Student: The target is a eukaryotic inosine triphosphate pyrophosphatase: MTILQSILFVTGNKHKLADVKNILGDRFEIKNHDYDLPEIQGSVKEVVLEKCKAAAEIVKGPVLVEDTWLGYKAMNGLPGPYVKWFLNSVGPDGLYRMVSAFDTKEAQAGCTFGYTKGPGKPIHLFEGILDGQVVPPRGSNGFGWNSIFQPNGHKHTYAEMTDEERNSCSHRYLAAMKLRDFLESEKN

The starting design is a 64-residue minibinder: SMTLAERIRRAAAKLPPEDLREFREFIRILADAARRRGQGRERVGDEVVDFDELLRVVEEALAQ

Predicted starting complex, target first:
């Protein structure tokens, strides 16, 4: 019997947890705790580093954390890390209408994982970025802003895809593959 | 390449008043978030953005 390596994913977002389990669960046992972690102002890198540091201090062992952003080309990357704030205030419809004032609907979806073996250990970052378009909301199989994001090369929004389809191409998938490669390379 | 304030000014000039008022609310949400975090300025891409300036640009468009 092969014992899968465990990854403790510290998140309060049940949907992110489900996606990570879908993407990595054949190679890793994904465990979860929901701790309140600081959300500092800064670049995505700075935010993830601080989250990861804080999570490691609570857990006293290996941890995985994540930050997600959605950036509009027309707005130089806004709403960026503020996207959660917009969703809570105006929903996916409002988040789409924000970009409808501009000539381009080009956007990037981004995911950055932070992983460390414990307090005081190096923190490793794994970023996935997927280009797409922001469209009027379509689809019912999703969460957050999934209904307004249509990846380039696809005719469907994330919310029109099955979980398996989304989790084989998404920004989170791209980041997770880098994490997987790193963890597997360390076993040698 | 244009600053974000200039892009917003150009986009705002094309909007009917109802849409421009809604867009102002989006910018106000950004400004409020930046203020709650202790600053009204934030790095956005390669630019340091003054969210109060962005709000003023939209307000000026509404006044016309």
């Amino acid at each position: 019997m092969t014992i899968l390596q465990s990854i403790l994913f510290v998140t309060g977002n049940k949907h992110k947890l489900a996606d990570v389990k879908n993407i990595l669960g054949d190679r890793f046992e994904i465990k979860n705790h929901d701790y309140d972690l600081p959300e500092i102002q800064g670049s995505v890198k700075e935010v993830v580093l601080e989250k990861c540091k804080a999570a490691a201090e609570i857990v006293k062992g290996p941890v995985l954390v994540e930050d997600t952003w959605l950036g509009y080309k027309a707005m130089n990357g806004l709403p960026g890390p503020y996207v959660k704030w917009f969703l809570n205030s105006v929903g996916p419809d409002g988040l789409y209408r924000m970009v409808s004032a501009f000539d381009t609907k080009e956007a990037q979806a981004g995911c950055t994982f932070g992983y460390t073996k414990g307090p005081g250990k190096p923190i490793h970052l794994f970023e996935g970025i997927l280009d797409g378009q922001v469209v009027p909301p379509r689809g019912s199989n999703g969460f957050g802003w999934n209904s307004i994001f249509q990846p380039n090369g696809h005719k469907h929004t994330y919310a029109e895809m099955t979980d398996e389809e989304r989790n084989s191409c998404s920004h989170r998938y791209l980041a997770a593959m880098k994490l997987r490669d790193f963890l597997e390379s360390e076993k040698n | 390449s244009m600053t974000l304030a200039e892009r917003i000014r150009r986009a705002a000039a094309k909007l009917p008043p109802e849409d421009l008022r809604e867009f102002r609310e989006f910018i106000r949400i950004l400004a409020d978030a930046a203020r709650r975090r202790g600053q009204g300025r934030e790095r956005v891409g390669d630019e340091v953005v003054d969210f109060d300036e962005l709000l003023r640009v939209v307000e000026e468009a509404l006044a016309q």

Where do they meet?

Tutor: The target offers a hydrophobic surface including M75, L78, Y82, W85, F86, M98 and F102, bordered by polar Q41, N76, R97 and D103. The binder's first helix lies against M75 and F102, its second runs from R97 across the aromatic residues toward Q41, and its strands reach N76. All structures and binding effects here are computed, not measured.

Student: What does L15G do, in the loop after the first helix?

Tutor: It is predicted to weaken binding. Leucine rests against the target's A101, whereas glycine keeps no stable contact. Losing the side chain and loosening the loop could both contribute. The starting sequence stays as the working design, the best so far, against which each step is compared.

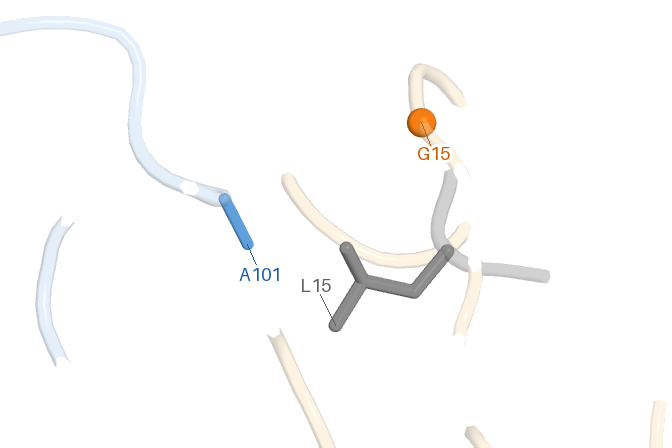
L15G near target A101, with the old side chain gray, the new one orange and target residues blue. These views use one predicted model apiece and draw its polar contacts as dashes; the description keeps to bonds found in a majority of the models.

Student: And K14R, in the first helix?

Tutor: Predicted binding is about the same. Both lysine and arginine are positive and form a salt bridge with the target's D103. The working design keeps lysine.

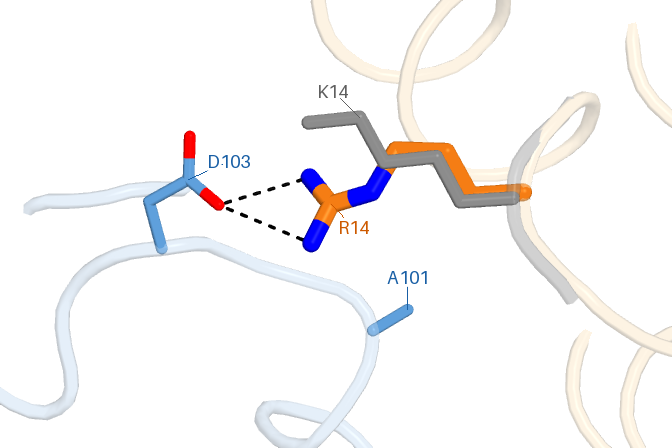
K14R beside target A101 and D103.

Student: What about E22K in the second helix, E42L in the first strand and F51N in the third helix?

Tutor: Together they give a predicted loss. K22 replaces a salt bridge to the target's R97 with a like charge nearby, and N51 gives up phenylalanine's contact with target L78. L42 touches target Y82, as glutamate does. Repulsion and lost packing are plausible costs, but this step cannot separate them.

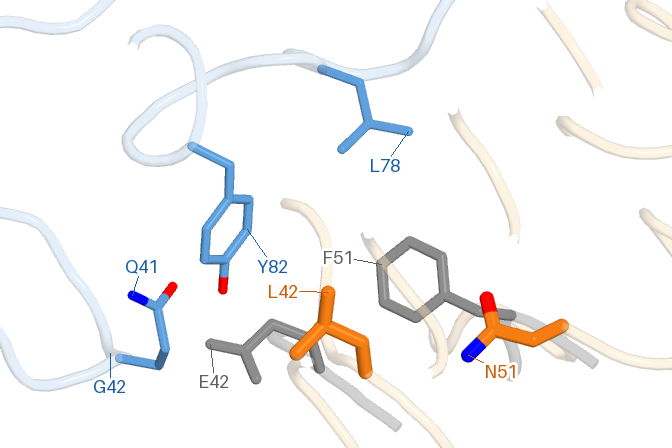
E42L and F51N with target Q41, G42, L78 and Y82.

Student: Suppose K14R comes with L30M in the second helix and V44A in the first strand.

Tutor: That combination is predicted to weaken binding. R14 hydrogen-bonds to the target's A101 backbone instead of pairing with D103. M30 keeps target L78 and F86 but loses Y82, and the smaller A44 lets go of target N76 and L78. Reduced packing may explain it, though no one mutation can be blamed.

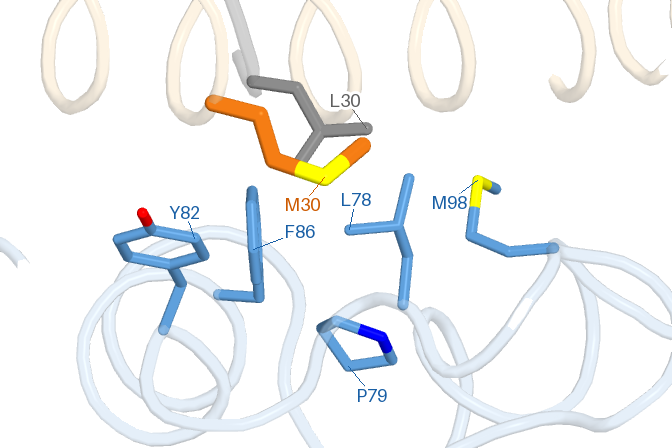
L30M among target L78, P79, Y82, F86 and M98.

Student: How does A11E fare, in the first helix?

Tutor: It brings a large predicted loss. Alanine sits against the target's F102, and with glutamate the binder can no longer be placed reliably. Probably a larger, charged side chain fits poorly beside that ring.

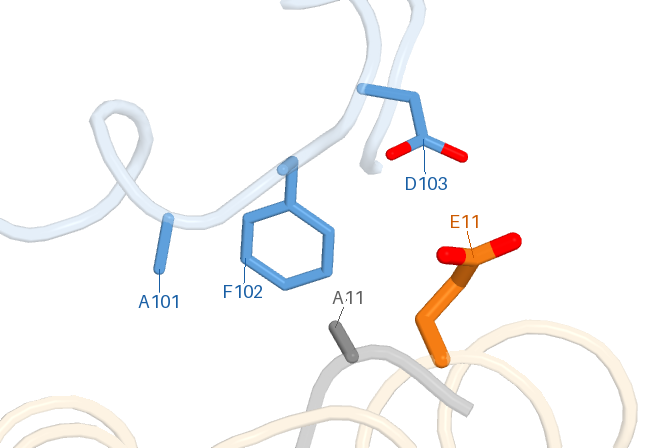
A11E near target A101, F102 and D103.

Student: What does L30M do alone?

Tutor: It is predicted to weaken binding. Methionine again retains the target's L78 and F86 while losing Y82. Both side chains are hydrophobic, so the difference may lie in shape, with branched leucine fitting these surroundings better than a longer, flexible chain.

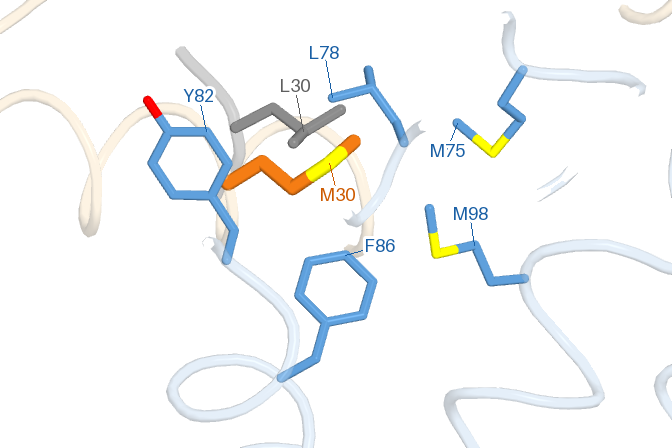
L30M with target M75, L78, Y82, F86 and M98.

Student: And L4N, early in the first helix?

Tutor: The predicted loss is large. Leucine lies against the target's M75, while the asparagine variant has no dependable bound arrangement. A shorter, polar side chain is probably a poor partner for that greasy methionine.

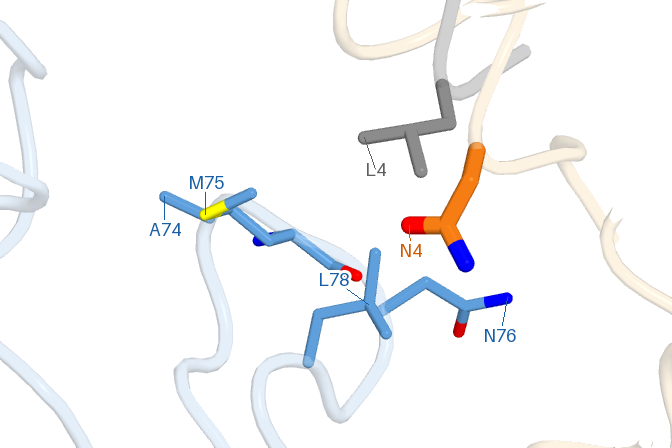
L4N beside target A74, M75, N76 and L78.

Student: What happens with R7M, a turn further along?

Tutor: Binding is predicted to weaken sharply. Arginine only grazes the target's K73, A74, N76 and F102, yet methionine leaves the binder's placement uncertain. Such light contacts don't explain so large an effect.

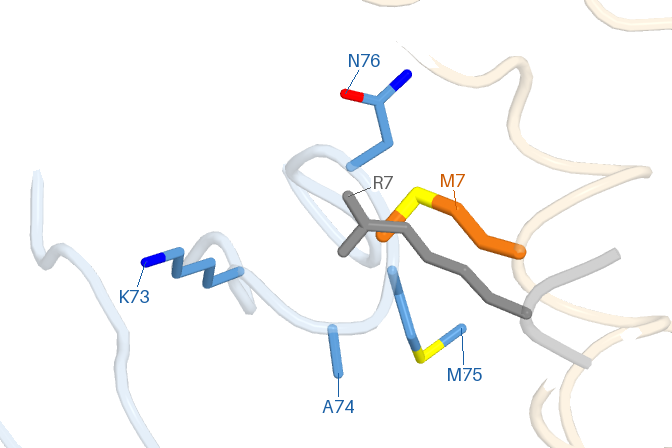
R7M near target K73, A74, M75 and N76.

Student: And R7Q at the same position?

Tutor: Another large predicted loss, again without a reliable placement. Neither a hydrophobic nor a neutral polar replacement serves, which suggests that arginine's charge, reach or hydrogen-bonding geometry matters.

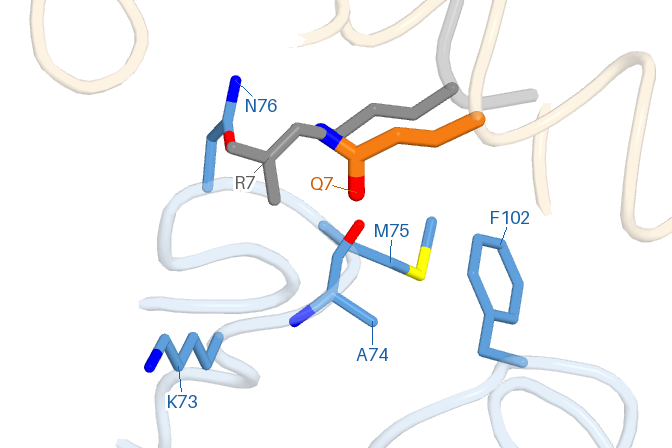
R7Q near target K73, A74, M75, N76 and F102.

Student: What does F26Y do, in the second helix?

Tutor: It leaves predicted binding essentially unchanged. Tyrosine keeps the contacts with the target's V90, G94, R97 and M98, although F86 drops out. Either aromatic ring seems acceptable, and phenylalanine stays.

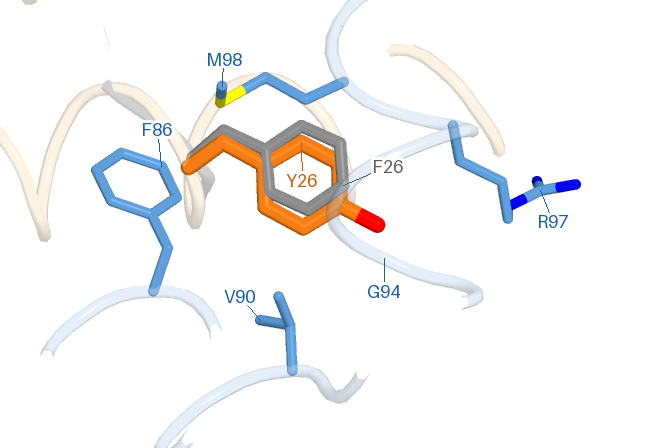
F26Y among target F86, V90, G94, R97 and M98.

Student: How about the charge reversal R37E, near that helix's end?

Tutor: The prediction hardly moves. Arginine lies against the target's Q41 and Y82, whereas glutamate sits near the target's like-charged E39. That looks unfavorable, so the contacts don't account for the tolerance. The working design is still the starting sequence.

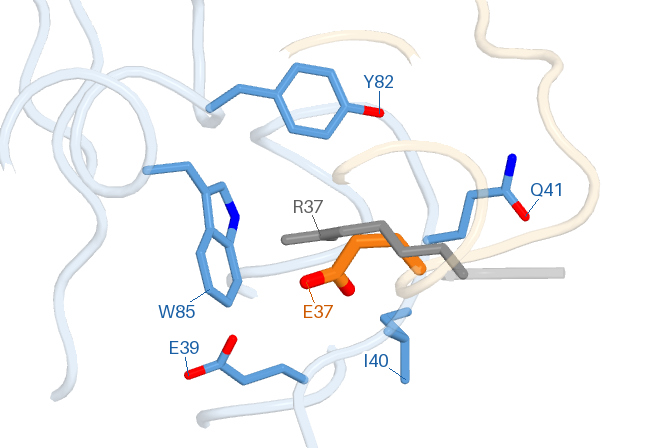
R37E with target E39, I40, Q41, Y82 and W85.

Student: And A33E, one turn earlier?

Tutor: This is a predicted gain. Alanine touches the target's Y82 and W85, while the longer glutamate reaches Q41, lying against it and hydrogen-bonding to it. Elsewhere, binder D19 gains a salt bridge to target R97, F26 meets target P79, and V44 makes a backbone hydrogen bond to target N76. The benefit may come from both the new polar contact and these wider adjustments. A33E enters the working design.

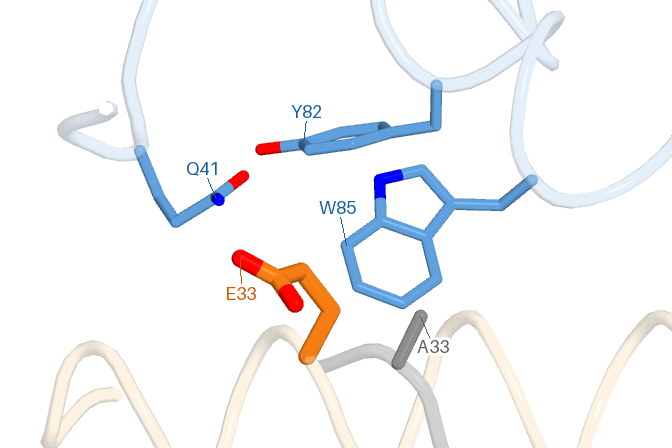
A33E beside target Q41, Y82 and W85.

Student: From there, what do E22K, L30T and E33L do, all in the second helix?

Tutor: Predicted binding stays about level. K22 still touches the target's V90 but faces R97 with a like charge instead of a salt bridge. T30 loses leucine's contacts with target L78 and F86. L33 gives up the hydrogen bond but lies against target Q41, Y82 and W85. That added packing may offset the losses, although no mutation is isolated here. None is kept.

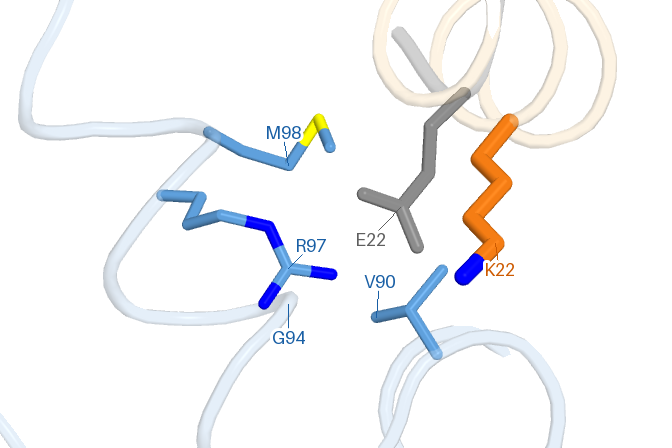
E22K near target V90, G94, R97 and M98.

Student: What about K14R with P16D in the loop and F23L in the second helix?

Tutor: The combination is predicted to strengthen binding. R14 keeps lysine's contacts with the target's A101 and D103 and adds a hydrogen bond to the A101 backbone. D16, like proline, has no lasting target contact. L23 retains target M98 but loses M75 and F102. Meanwhile, binder E22 trades its salt bridge with target R97 for a hydrogen bond to S89, and I29 meets target W85. K14R alone is neutral in the starting design, so the credit stays with the group, and all three are carried forward.

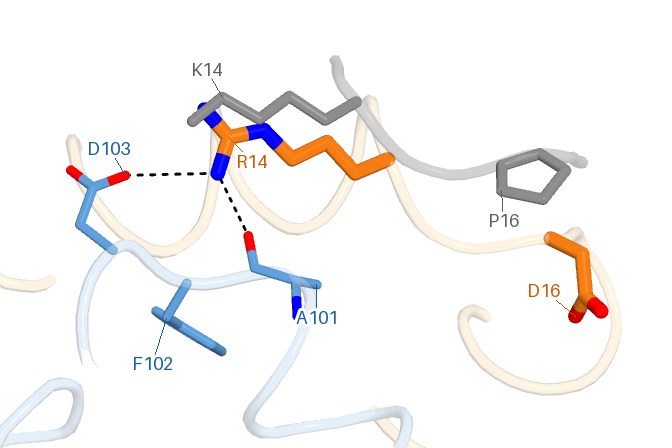
K14R and P16D with target A101, F102 and D103.

Student: How does D19S fare, early in the second helix?

Tutor: It gives a predicted loss. Aspartate lies against the target's R97 and forms a salt bridge, whereas short, neutral serine only brushes it. Binder E22 returns to R97, leaving S89, and binder R37 loses a salt bridge to target E46. A negative charge at position 19 appears useful, and D19 stays.

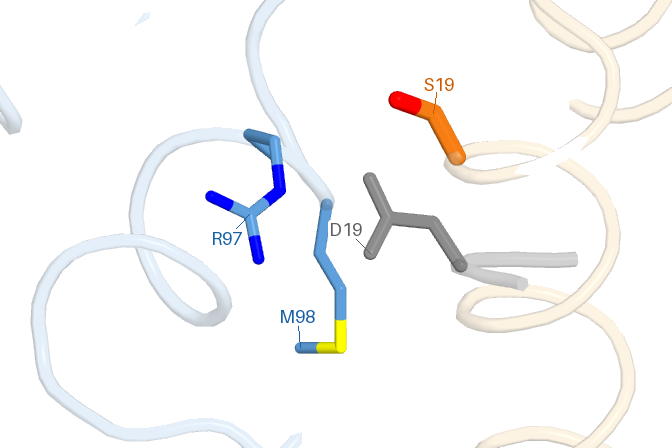
D19S beside target R97 and M98.

Student: And V44A by itself?

Tutor: It is predicted to weaken binding greatly, with no trustworthy bound arrangement. Valine rests on the target's N76 and L78 and makes a backbone hydrogen bond to N76. Alanine has the same backbone, so valine's bulk probably helps seat the strand. The earlier combination containing V44A suffers less, suggesting that the cost depends on the surrounding sequence.

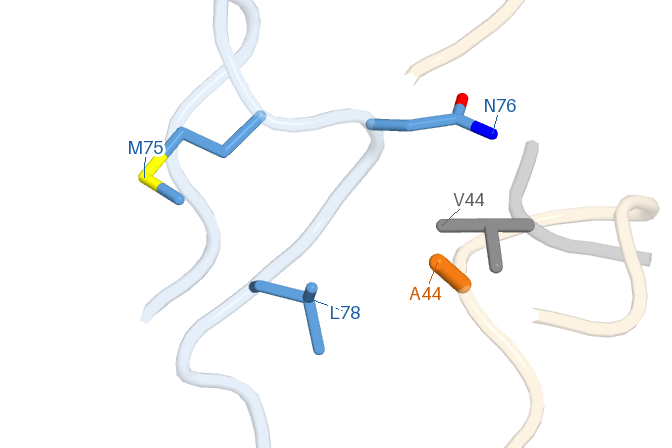
V44A near target M75, N76 and L78.

Student: What does E18R do, near the start of the second helix?

Tutor: There is no appreciable predicted change. Glutamate has no stable target contact, while arginine comes near the target's positive R97, and binder R37 loses its salt bridge to target E46. Position 18 may be peripheral enough to tolerate either charge. The working design keeps glutamate.

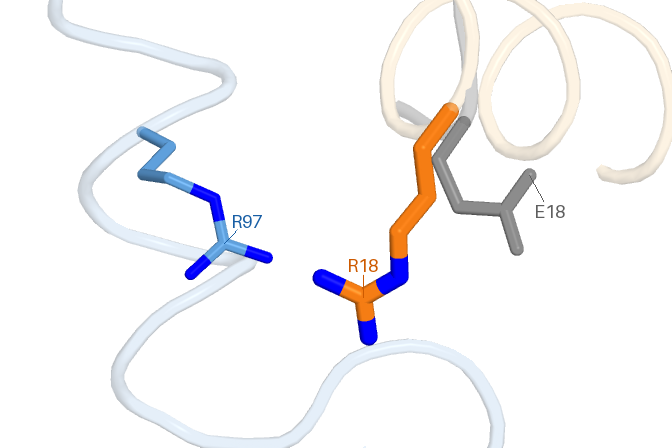
E18R beside target R97.

Student: What about E25M, I29M and L30M, along the same helix?

Tutor: The result is a large predicted loss. Position 25 shifts from the target's W85 to V90, M29 keeps target W85 and adds F86, and M30 retains target L78 and Y82. Binder E22 leaves target S89 and V90 for R97, and target M98 touches binder F26 instead of L23. These exchanges don't clearly explain the size of the loss. L30M is unfavorable alone in the starting design and may contribute, but its share is unknown.

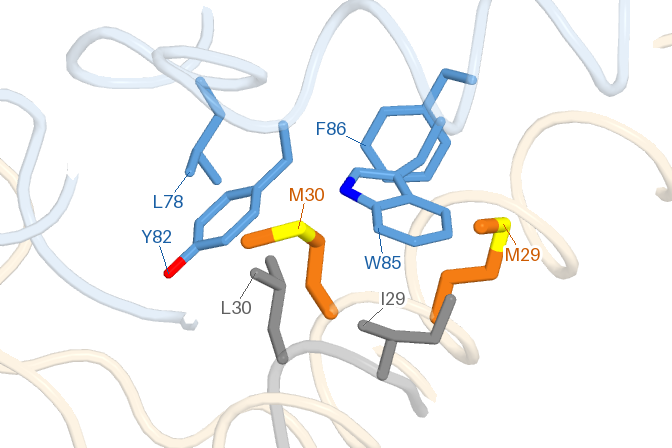
L30M and I29M with target L78, Y82, W85 and F86.

Student: Which design comes out best overall?

Tutor: The one carrying K14R, P16D, F23L and A33E, with a confidently modelled interface and a large predicted gain over the start: SMTLAERIRRAAARLDPEDLRELREFIRILADEARRRGQGRERVGDEVVDFDELLRVVEEALAQ

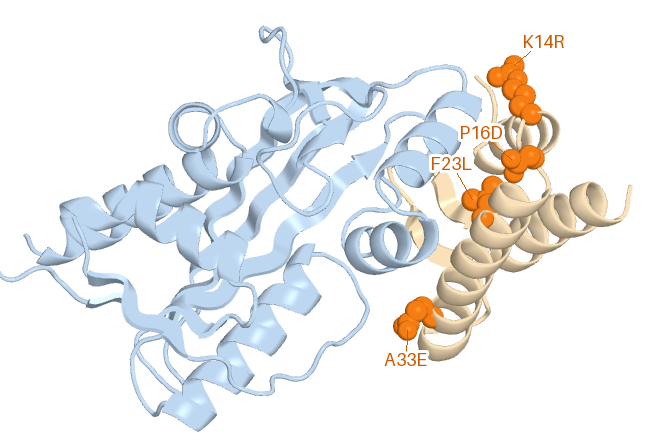
The final complex, with the target pale blue, the binder pale orange and side chains that differ from the start as orange spheres.

Student: So what does this target want from a binder?

Tutor: The predictions favor closely fitting hydrophobic side chains with polar partners around them. That means binder L4 against target M75, small A11 against F102, L15 against M98 and A101, and V44 against N76 and L78. Along the second helix they favor an aromatic ring at 26 and leucine over methionine at 30.

Around that core they favor binder R7, which in the final design hydrogen-bonds to the target's N76 and A74 backbone, and acidic D19 opposite target R97. Glutamate at 33 is favored over alanine beside target Q41, although its hydrogen bond is absent from the final model. R14, facing target A101 and D103, is favored as part of its group with D16 and L23.

Binder positions 18 and 37 tolerate charge reversal. The predictions argue against making position 4 polar, putting a large charged residue at 11, replacing R7, trimming L15 or V44, neutralizing D19, or lining the second helix with methionines.